Substitutions in a nanobody against a DUF465 domain-containing protein

The target, a DUF465 domain-containing protein: MVKPEKRIEEDGMSNTPHELAEDFPDKVDLIHTLKEKDAHFAKLFDEYHEINGAVHRAETDIEPTDDLHLTEMRKQRMHLKDEIAHILNHQEDA

The starting nanobody, numbered sequentially along its chain: QVQLVETGGGLVQPGGSLRLSCTASGFTGSPIMMTWYRQAPGKQRELVAVIFNYGGRTNYTDSVRGRFTISRDNTKNMVYLQMNSLKPEDTAVYYCNVLNSSSWGQGTQVTVSS

Co-folded model of the target and the binder:
Amino acid sequence: MVKPEKRIEEDGMSNTPHELAEDFPDKVDLIHTLKEKDAHFAKLFDEYHEINGAVHRAETDIEPTDDLHLTEMRKQRMHLKDEIAHILNHQEDA
Amino acid sequence: QVQLVETGGGLVQPGGSLRLSCTASGFTGSPIMMTWYRQAPGKQRELVAVIFNYGGRTNYTDSVRGRFTISRDNTKNMVYLQMNSLKPEDTAVYYCNVLNSSSWGQGTQVTVSS
């Protein structure tokens, strides 16, 4: 179980935390398939990647931003991930 | 190179309204996040409003909530700020920006005279 203090070590297992493959390790092949086949999924994937990179840079002080801006980016990342998760979980129901 | 051009500023009485426009160019596709900032003399630039591409989500700093409305037109790569019920403390140069741009436009001056 990942806890907040795990980041203390900056363990180096991923340069950018919150990559989708970390959250959906059993769906990596499905993610690749949908990115190629489904324009809506591809757009969500690309926007998630872009916002996640921006959050990471802000959190590591590479590109500092104010708290309102960072909070709104984190919320948007969560909304994108929730929709991605919904799509991934309902493909298997079909 | 991202280029940003802000327009629509001016002098207005307290309680008045202005609509700011921003044209963003030098990138492909629709920016995932567009923002308005403002900077009063002697103060740091502060975030005013944000709008996201997916879902059209918006948010505002507390001092403008309910008075300002951010919107976007992706077909023209434009972002707008409708400012109603203007107050003297809204006096500032207003800037737009997009996610990951290090470039700024010249801004547009808004002056609310009391």

All structures and effects here are computed by comparing predicted interfaces, and none is measured.

1. M33R merits attention because it greatly impairs predicted binding relative to the starting design, the initial template. In CDR1, Met33 lies against target His69 and Met73, whereas the arginine variant cannot be placed reliably. This patch probably suits a flexible nonpolar side chain better than a charge that must shed water.

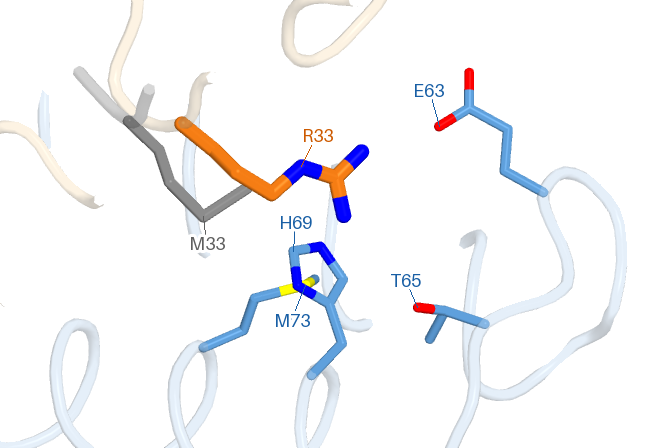
M33R near target His69 and Met73, with the old side chain gray, the new one orange and target residues blue. These views use one predicted model apiece and draw its polar contacts as dashes; the text goes by what most predictions agree on, which may be fewer bonds.

2. For the N53D+N97Q variant, the predicted strength of binding grows. In CDR2, Asn53 donates a hydrogen bond to target Glu47. Aspartate instead forms a salt bridge with target Lys43, although it sits near the like charge of Glu47. Position 97, in CDR3, makes no lasting contact in either form. The salt bridge is a plausible cause, but neither substitution is tested alone. This design becomes the template.

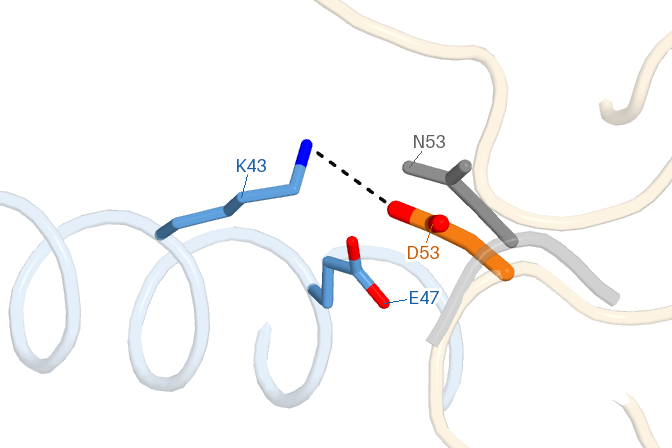
N53D with target Lys43 and Glu47.

3. Once I32R is introduced, the modelled interaction weakens sharply. Ile32 of CDR1 rests against target Glu47, Glu50 and Ile51. The two glutamates might seem to invite arginine, yet no dependable complex emerges, suggesting that compact nonpolar shape matters more here than complementary charge.

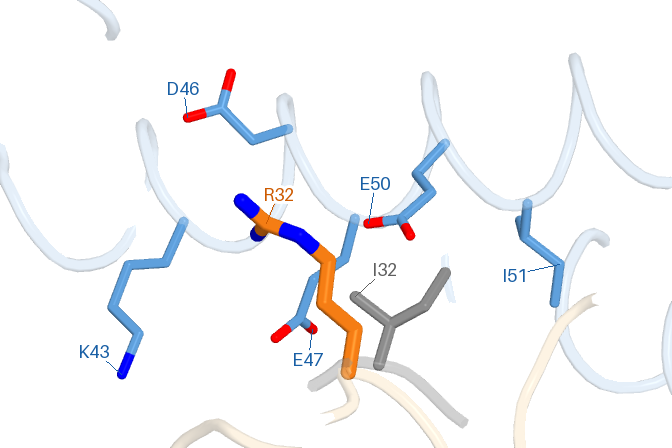
I32R near target Glu47, Glu50 and Ile51.

4. Set against the template, the I32H+T35S+N100F variant is predicted to bind far more weakly. It replaces Ile32 with a polar ring, trims Thr35, which only grazes target His69, and removes the CDR3 side chain that hydrogen bonds to target Arg57. Its placement is uncertain, and the three effects cannot be separated.

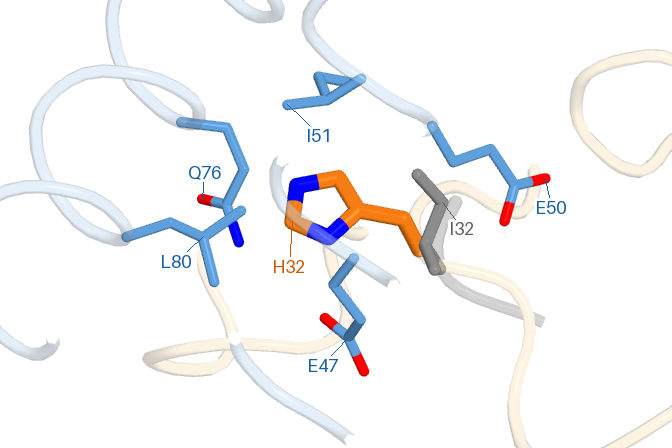
I32H near target Glu47, Glu50 and Ile51, with the variant laid onto the earlier pose.

5. D53N+G55L+Q97N is of interest because it impairs predicted binding. Asn53 loses the salt bridge to target Lys43 and hardly reaches Glu47. The binder shifts: Leu55 of CDR2 meets target His40 and Leu44, where glycine makes no steady contact, and Asn97 meets target His69. Framework Tyr37 and Arg45 take over target Leu68 from Leu47. The added contacts apparently do not repay the losses.

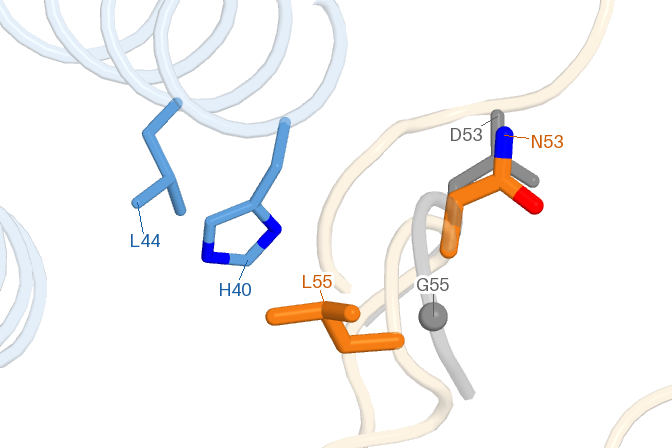
G55L and D53N with target His40 and Leu44, the old binder laid onto the new pose.

6. For the S30T+D53S+Q97N variant, computed binding strength shrinks greatly. Positions 30 and 97 stay clear of the target, while the short, neutral Ser53 only brushes target Lys43 and Glu47. Loss of the salt bridge is the likeliest explanation, though it is not isolated.

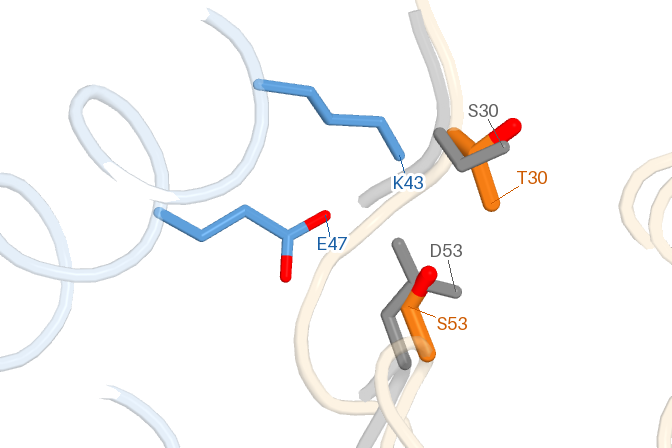
D53S and S30T with target Lys43 and Glu47.

7. With N59V in place, the predicted interaction is much weaker. Asn59 of CDR2 lies against target Glu72 and hydrogen bonds to it. Valine cannot supply that bond, which may be why the model finds no settled arrangement.

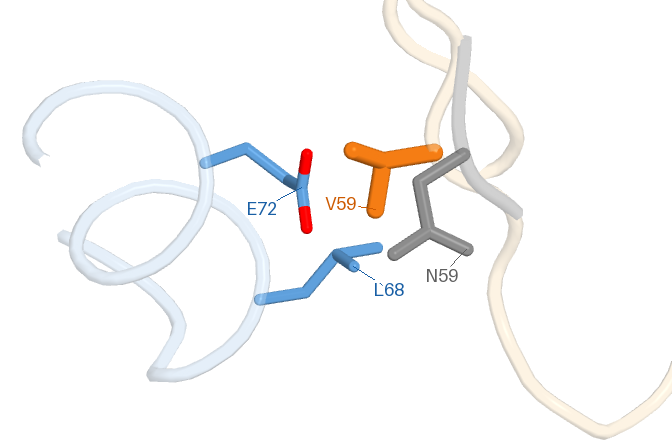
N59V near target Leu68 and Glu72, with the variant laid onto the earlier pose.

8. Beside the template, the S30D+I32Y+N59Y variant is expected to bind far less tightly, and its position is unresolved. Ser30 has no steady partner, but the tyrosines replace Ile32, beside target Ile51, and Asn59, bonded to target Glu72. Either ring may be too bulky, and Asp30 adds negative charge near an acidic helix.

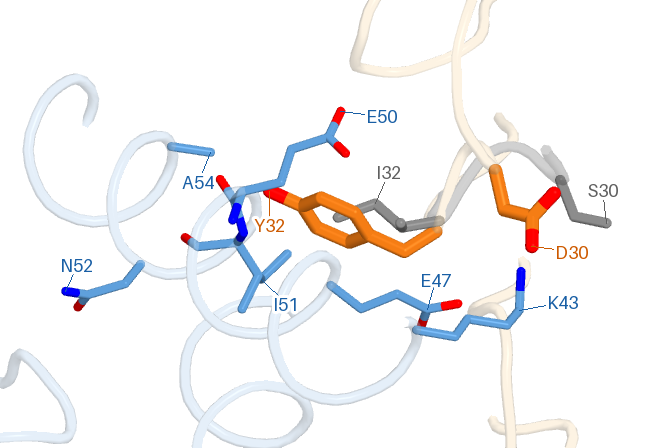
I32Y and S30D near target Glu47, Glu50 and Ile51, with the variant laid onto the earlier pose.

9. F52R+N100D merits attention because it severely impairs modelled binding. In the template, Phe52 of CDR2 lies along target Glu72 and Gln76, and Asn100 hydrogen bonds to target Arg57. Both new charges look complementary to those partners, yet no reliable complex forms. The contacts do not explain this or implicate either substitution alone.

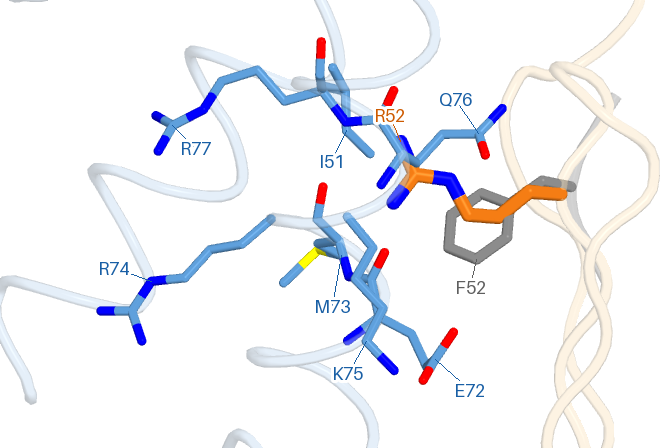
F52R near target Glu72 and Gln76, with the variant laid onto the earlier pose.

10. For the F52S+Y54K variant, predicted binding strength falls steeply. Two CDR2 rings disappear: Phe52, and Tyr54, which covers target Leu44, His79, Leu80 and Glu83 and makes a backbone hydrogen bond with Gln76. The variant has no well-defined position, plausibly because serine and lysine cover this partly nonpolar surface poorly.

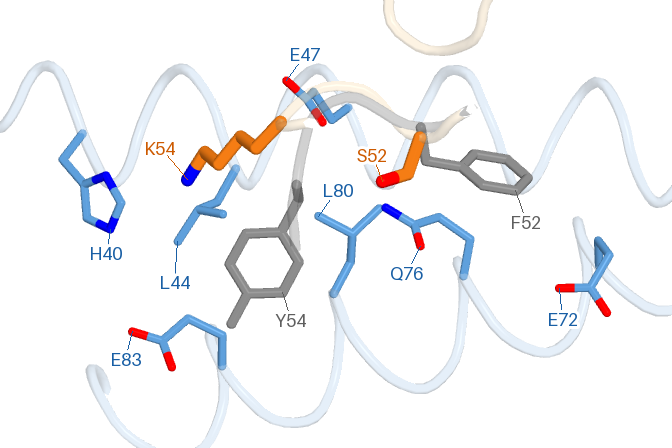
Y54K and F52S near target Leu44, Gln76 and Leu80, with the variant laid onto the earlier pose.

11. Once L99R is introduced, the computed interaction weakens greatly. Leu99 of CDR3 sits against target Glu50 and Ala54, and the arginine variant cannot be positioned with confidence. As at position 32, a neighboring glutamate appears insufficient to justify replacing an aliphatic side chain with a charged one.

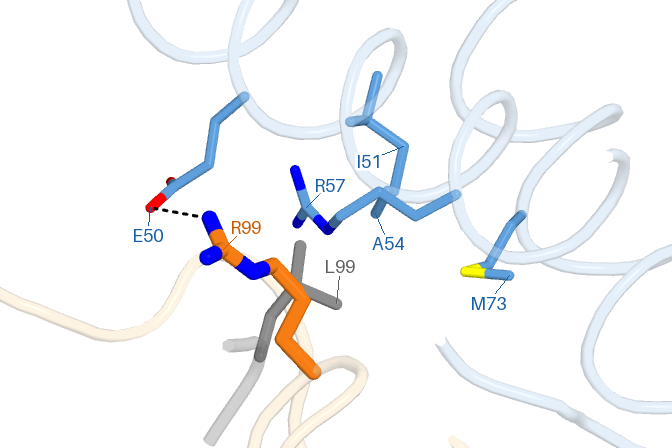
L99R near target Glu50 and Ala54.

12. Compared with the template, the S30R+Y54R variant is predicted to bind far more weakly, again without a trustworthy placement. Ser30 has no steady contact to lose, so suspicion falls on removing the Tyr54 ring from target Leu44 and Leu80. A cost from Arg30 cannot be excluded.

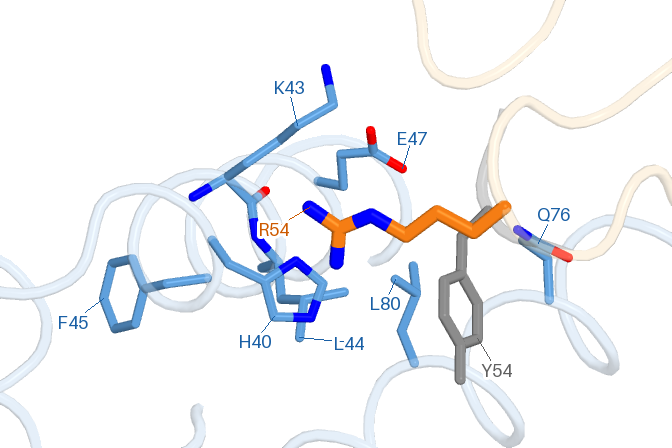
Y54R near target Leu44 and Leu80, with the variant laid onto the earlier pose.

13. F52R+G55L+N100R is of interest because it improves predicted binding. The binder shifts, and Arg52 forms salt bridges with target Glu47 and Glu83, hydrogen bonds to Gln76 and leans on Leu80. Arg100 trades the hydrogen bond to target Arg57 for a salt bridge with Glu63 and contact with Ala54, despite the like charge of Arg57 nearby. Leu55 only skims target His40. Framework Tyr37 replaces Leu47 against target Leu68 and His69, and Asp53 loses its bridge to target Lys43.

F52R and G55L each appear earlier in designs predicted to be weaker, so their value seems to depend on the accompanying residues. Arginine's reach to several acidic groups probably stabilizes the new arrangement. All three substitutions enter the template.

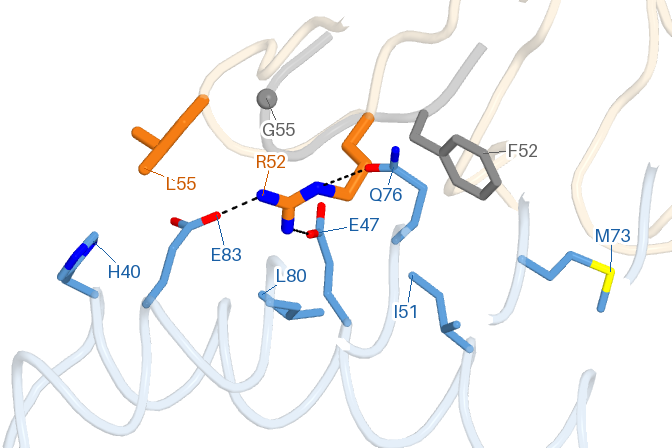
F52R and G55L with target His40, Glu47, Gln76, Leu80 and Glu83.

14. For the T58K variant, the modelled strength of binding grows. Neither threonine nor lysine at this CDR2 position holds a target contact, although neighboring Asn59 gains a hydrogen bond to target Gln76. The effect seems indirect, perhaps through loop geometry or general attraction to an acidic target. Lys58 joins the template.

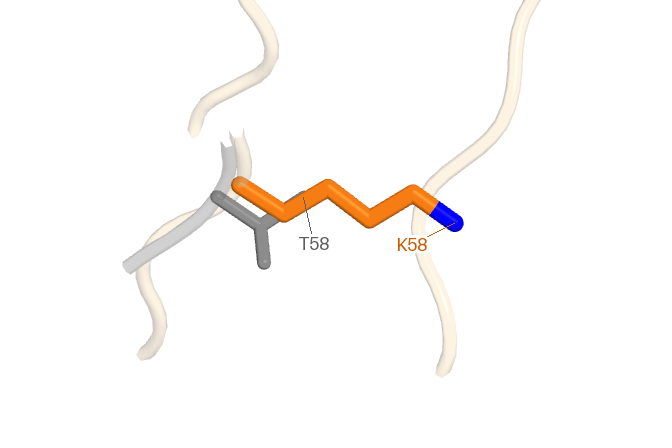
T58K, with no target residue close enough to be drawn.

15. Once M34Q+D53Y is introduced, the predicted interaction persists essentially unaltered. Position 34 of CDR1 remains out of contact, and Tyr53 keeps the backbone hydrogen bond that Asp53 now makes with target Glu47. With the bridge to target Lys43 already gone, the side chain at 53 seems to matter little. The template stays as it is.

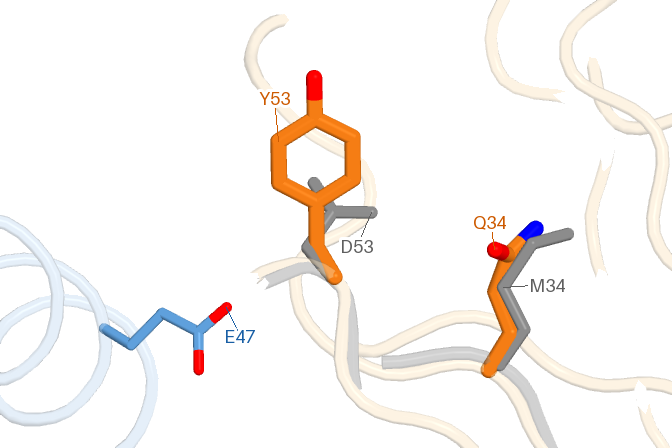
D53Y and M34Q with target Glu47.

16. Against the template, the Y54F+R57K+R100G variant is expected to bind far more weakly. Tyr54 now hydrogen bonds to target His40 and lies against His40, Lys43 and Leu44, whereas phenylalanine, lacking the hydroxyl, makes only glancing contact. Lysine fails to keep the salt bridge from binder Arg57 to target Glu83, and Gly100 gives up the bridge to target Glu63. Any of these losses could contribute.

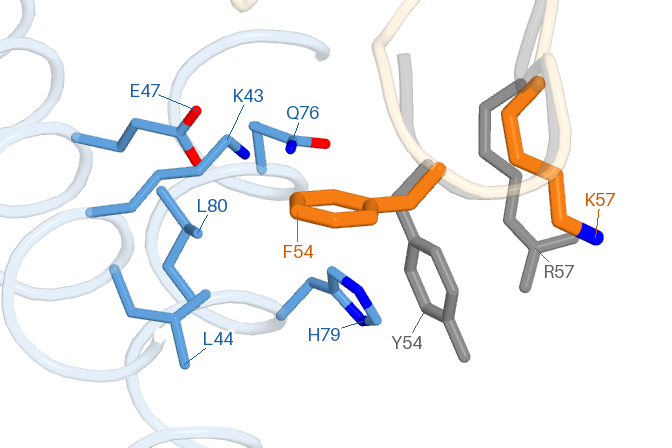
Y54F and R57K near target Lys43, Leu44 and Glu47, the old binder laid onto the new pose.

17. S30T merits attention because it leaves predicted binding about where it is. Neither side chain engages the target. Elsewhere, Ile32 gains contact with target Glu47, while Asp53 loses its backbone bond to that residue. This hints that S30T is not the cause of the loss in design 6. The template keeps Ser30.

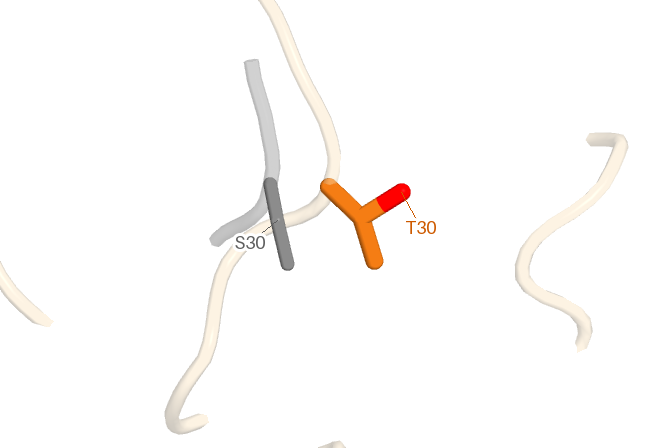
S30T, with no target residue close enough to be drawn.

18. For the R52Y+N59D+L99I variant, computed binding strength shrinks greatly. Tyr52 hydrogen bonds to target Glu72 and lies along Lys75, Gln76 and His79, but cannot replace the two salt bridges of Arg52. Asp59 loses the hydrogen bond to target Gln76. Leu99 contacts target Glu50, Ile51, Ala54 and Met73 and makes a backbone bond with His69, while the differently branched isoleucine retains only Ile51. The individual costs are unknown.

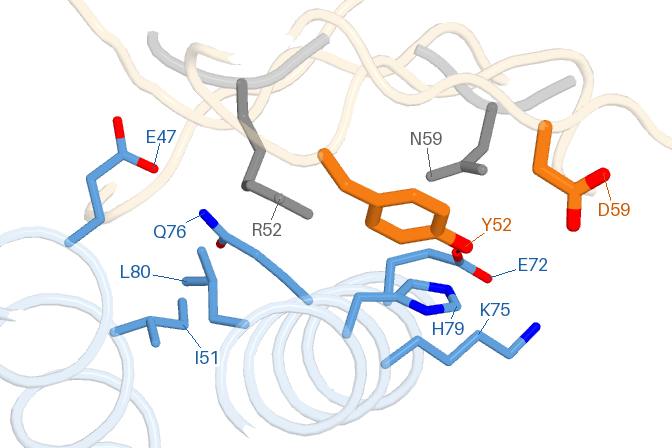
R52Y and N59D with target Glu47, Glu72, Gln76 and His79.

The best design is number 14, carrying F52R+N53D+G55L+T58K+N97Q+N100R. It is predicted to bind far better than the starting nanobody, through a confidently modelled interface.

Its sequence: QVQLVETGGGLVQPGGSLRLSCTASGFTGSPIMMTWYRQAPGKQRELVAVIRDYLGRKNYTDSVRGRFTISRDNTKNMVYLQMNSLKPEDTAVYYCQVLRSSSWGQGTQVTVSS

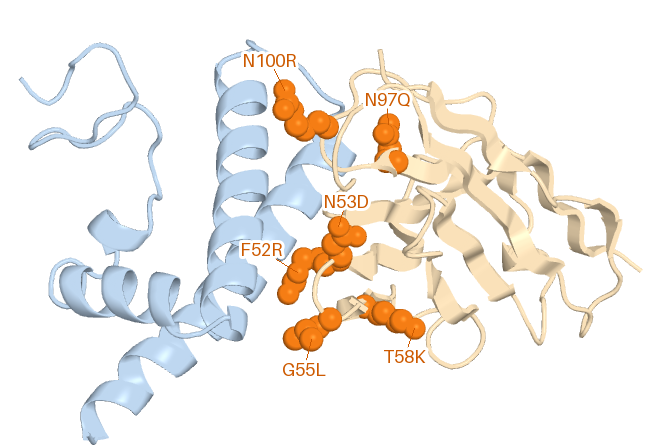
The final complex, with the target pale blue, the binder pale orange and side chains that differ from the start as orange spheres.

On this largely helical target, the predictions favor nonpolar side chains at the center of the interface: Ile32 and Leu99 against target Glu50 and Ile51, and Met33 against target Met73 and Gln76. They also favor Tyr54 beside target His40 and Leu44, and the amide of Asn59 as a hydrogen bond partner for target Gln76. Framework Tyr37, Arg45 and Trp104 complete the contact around target Asp66, Leu68 and His69.

Positive charge is favored where it can reach carboxylates, with binder Arg52 spanning target Glu47 and Glu83, binder Arg57 meeting Glu83, and Arg100 meeting target Glu63. The evidence for these comes from combined substitutions, whereas Lys58 helps on its own without a direct contact. Positions 30 and 53 tolerate some change in the final arrangement. The predictions disfavor arginine at 32, 33 or 99, valine at 59, and combinations that remove Tyr54 or the arginine salt bridges.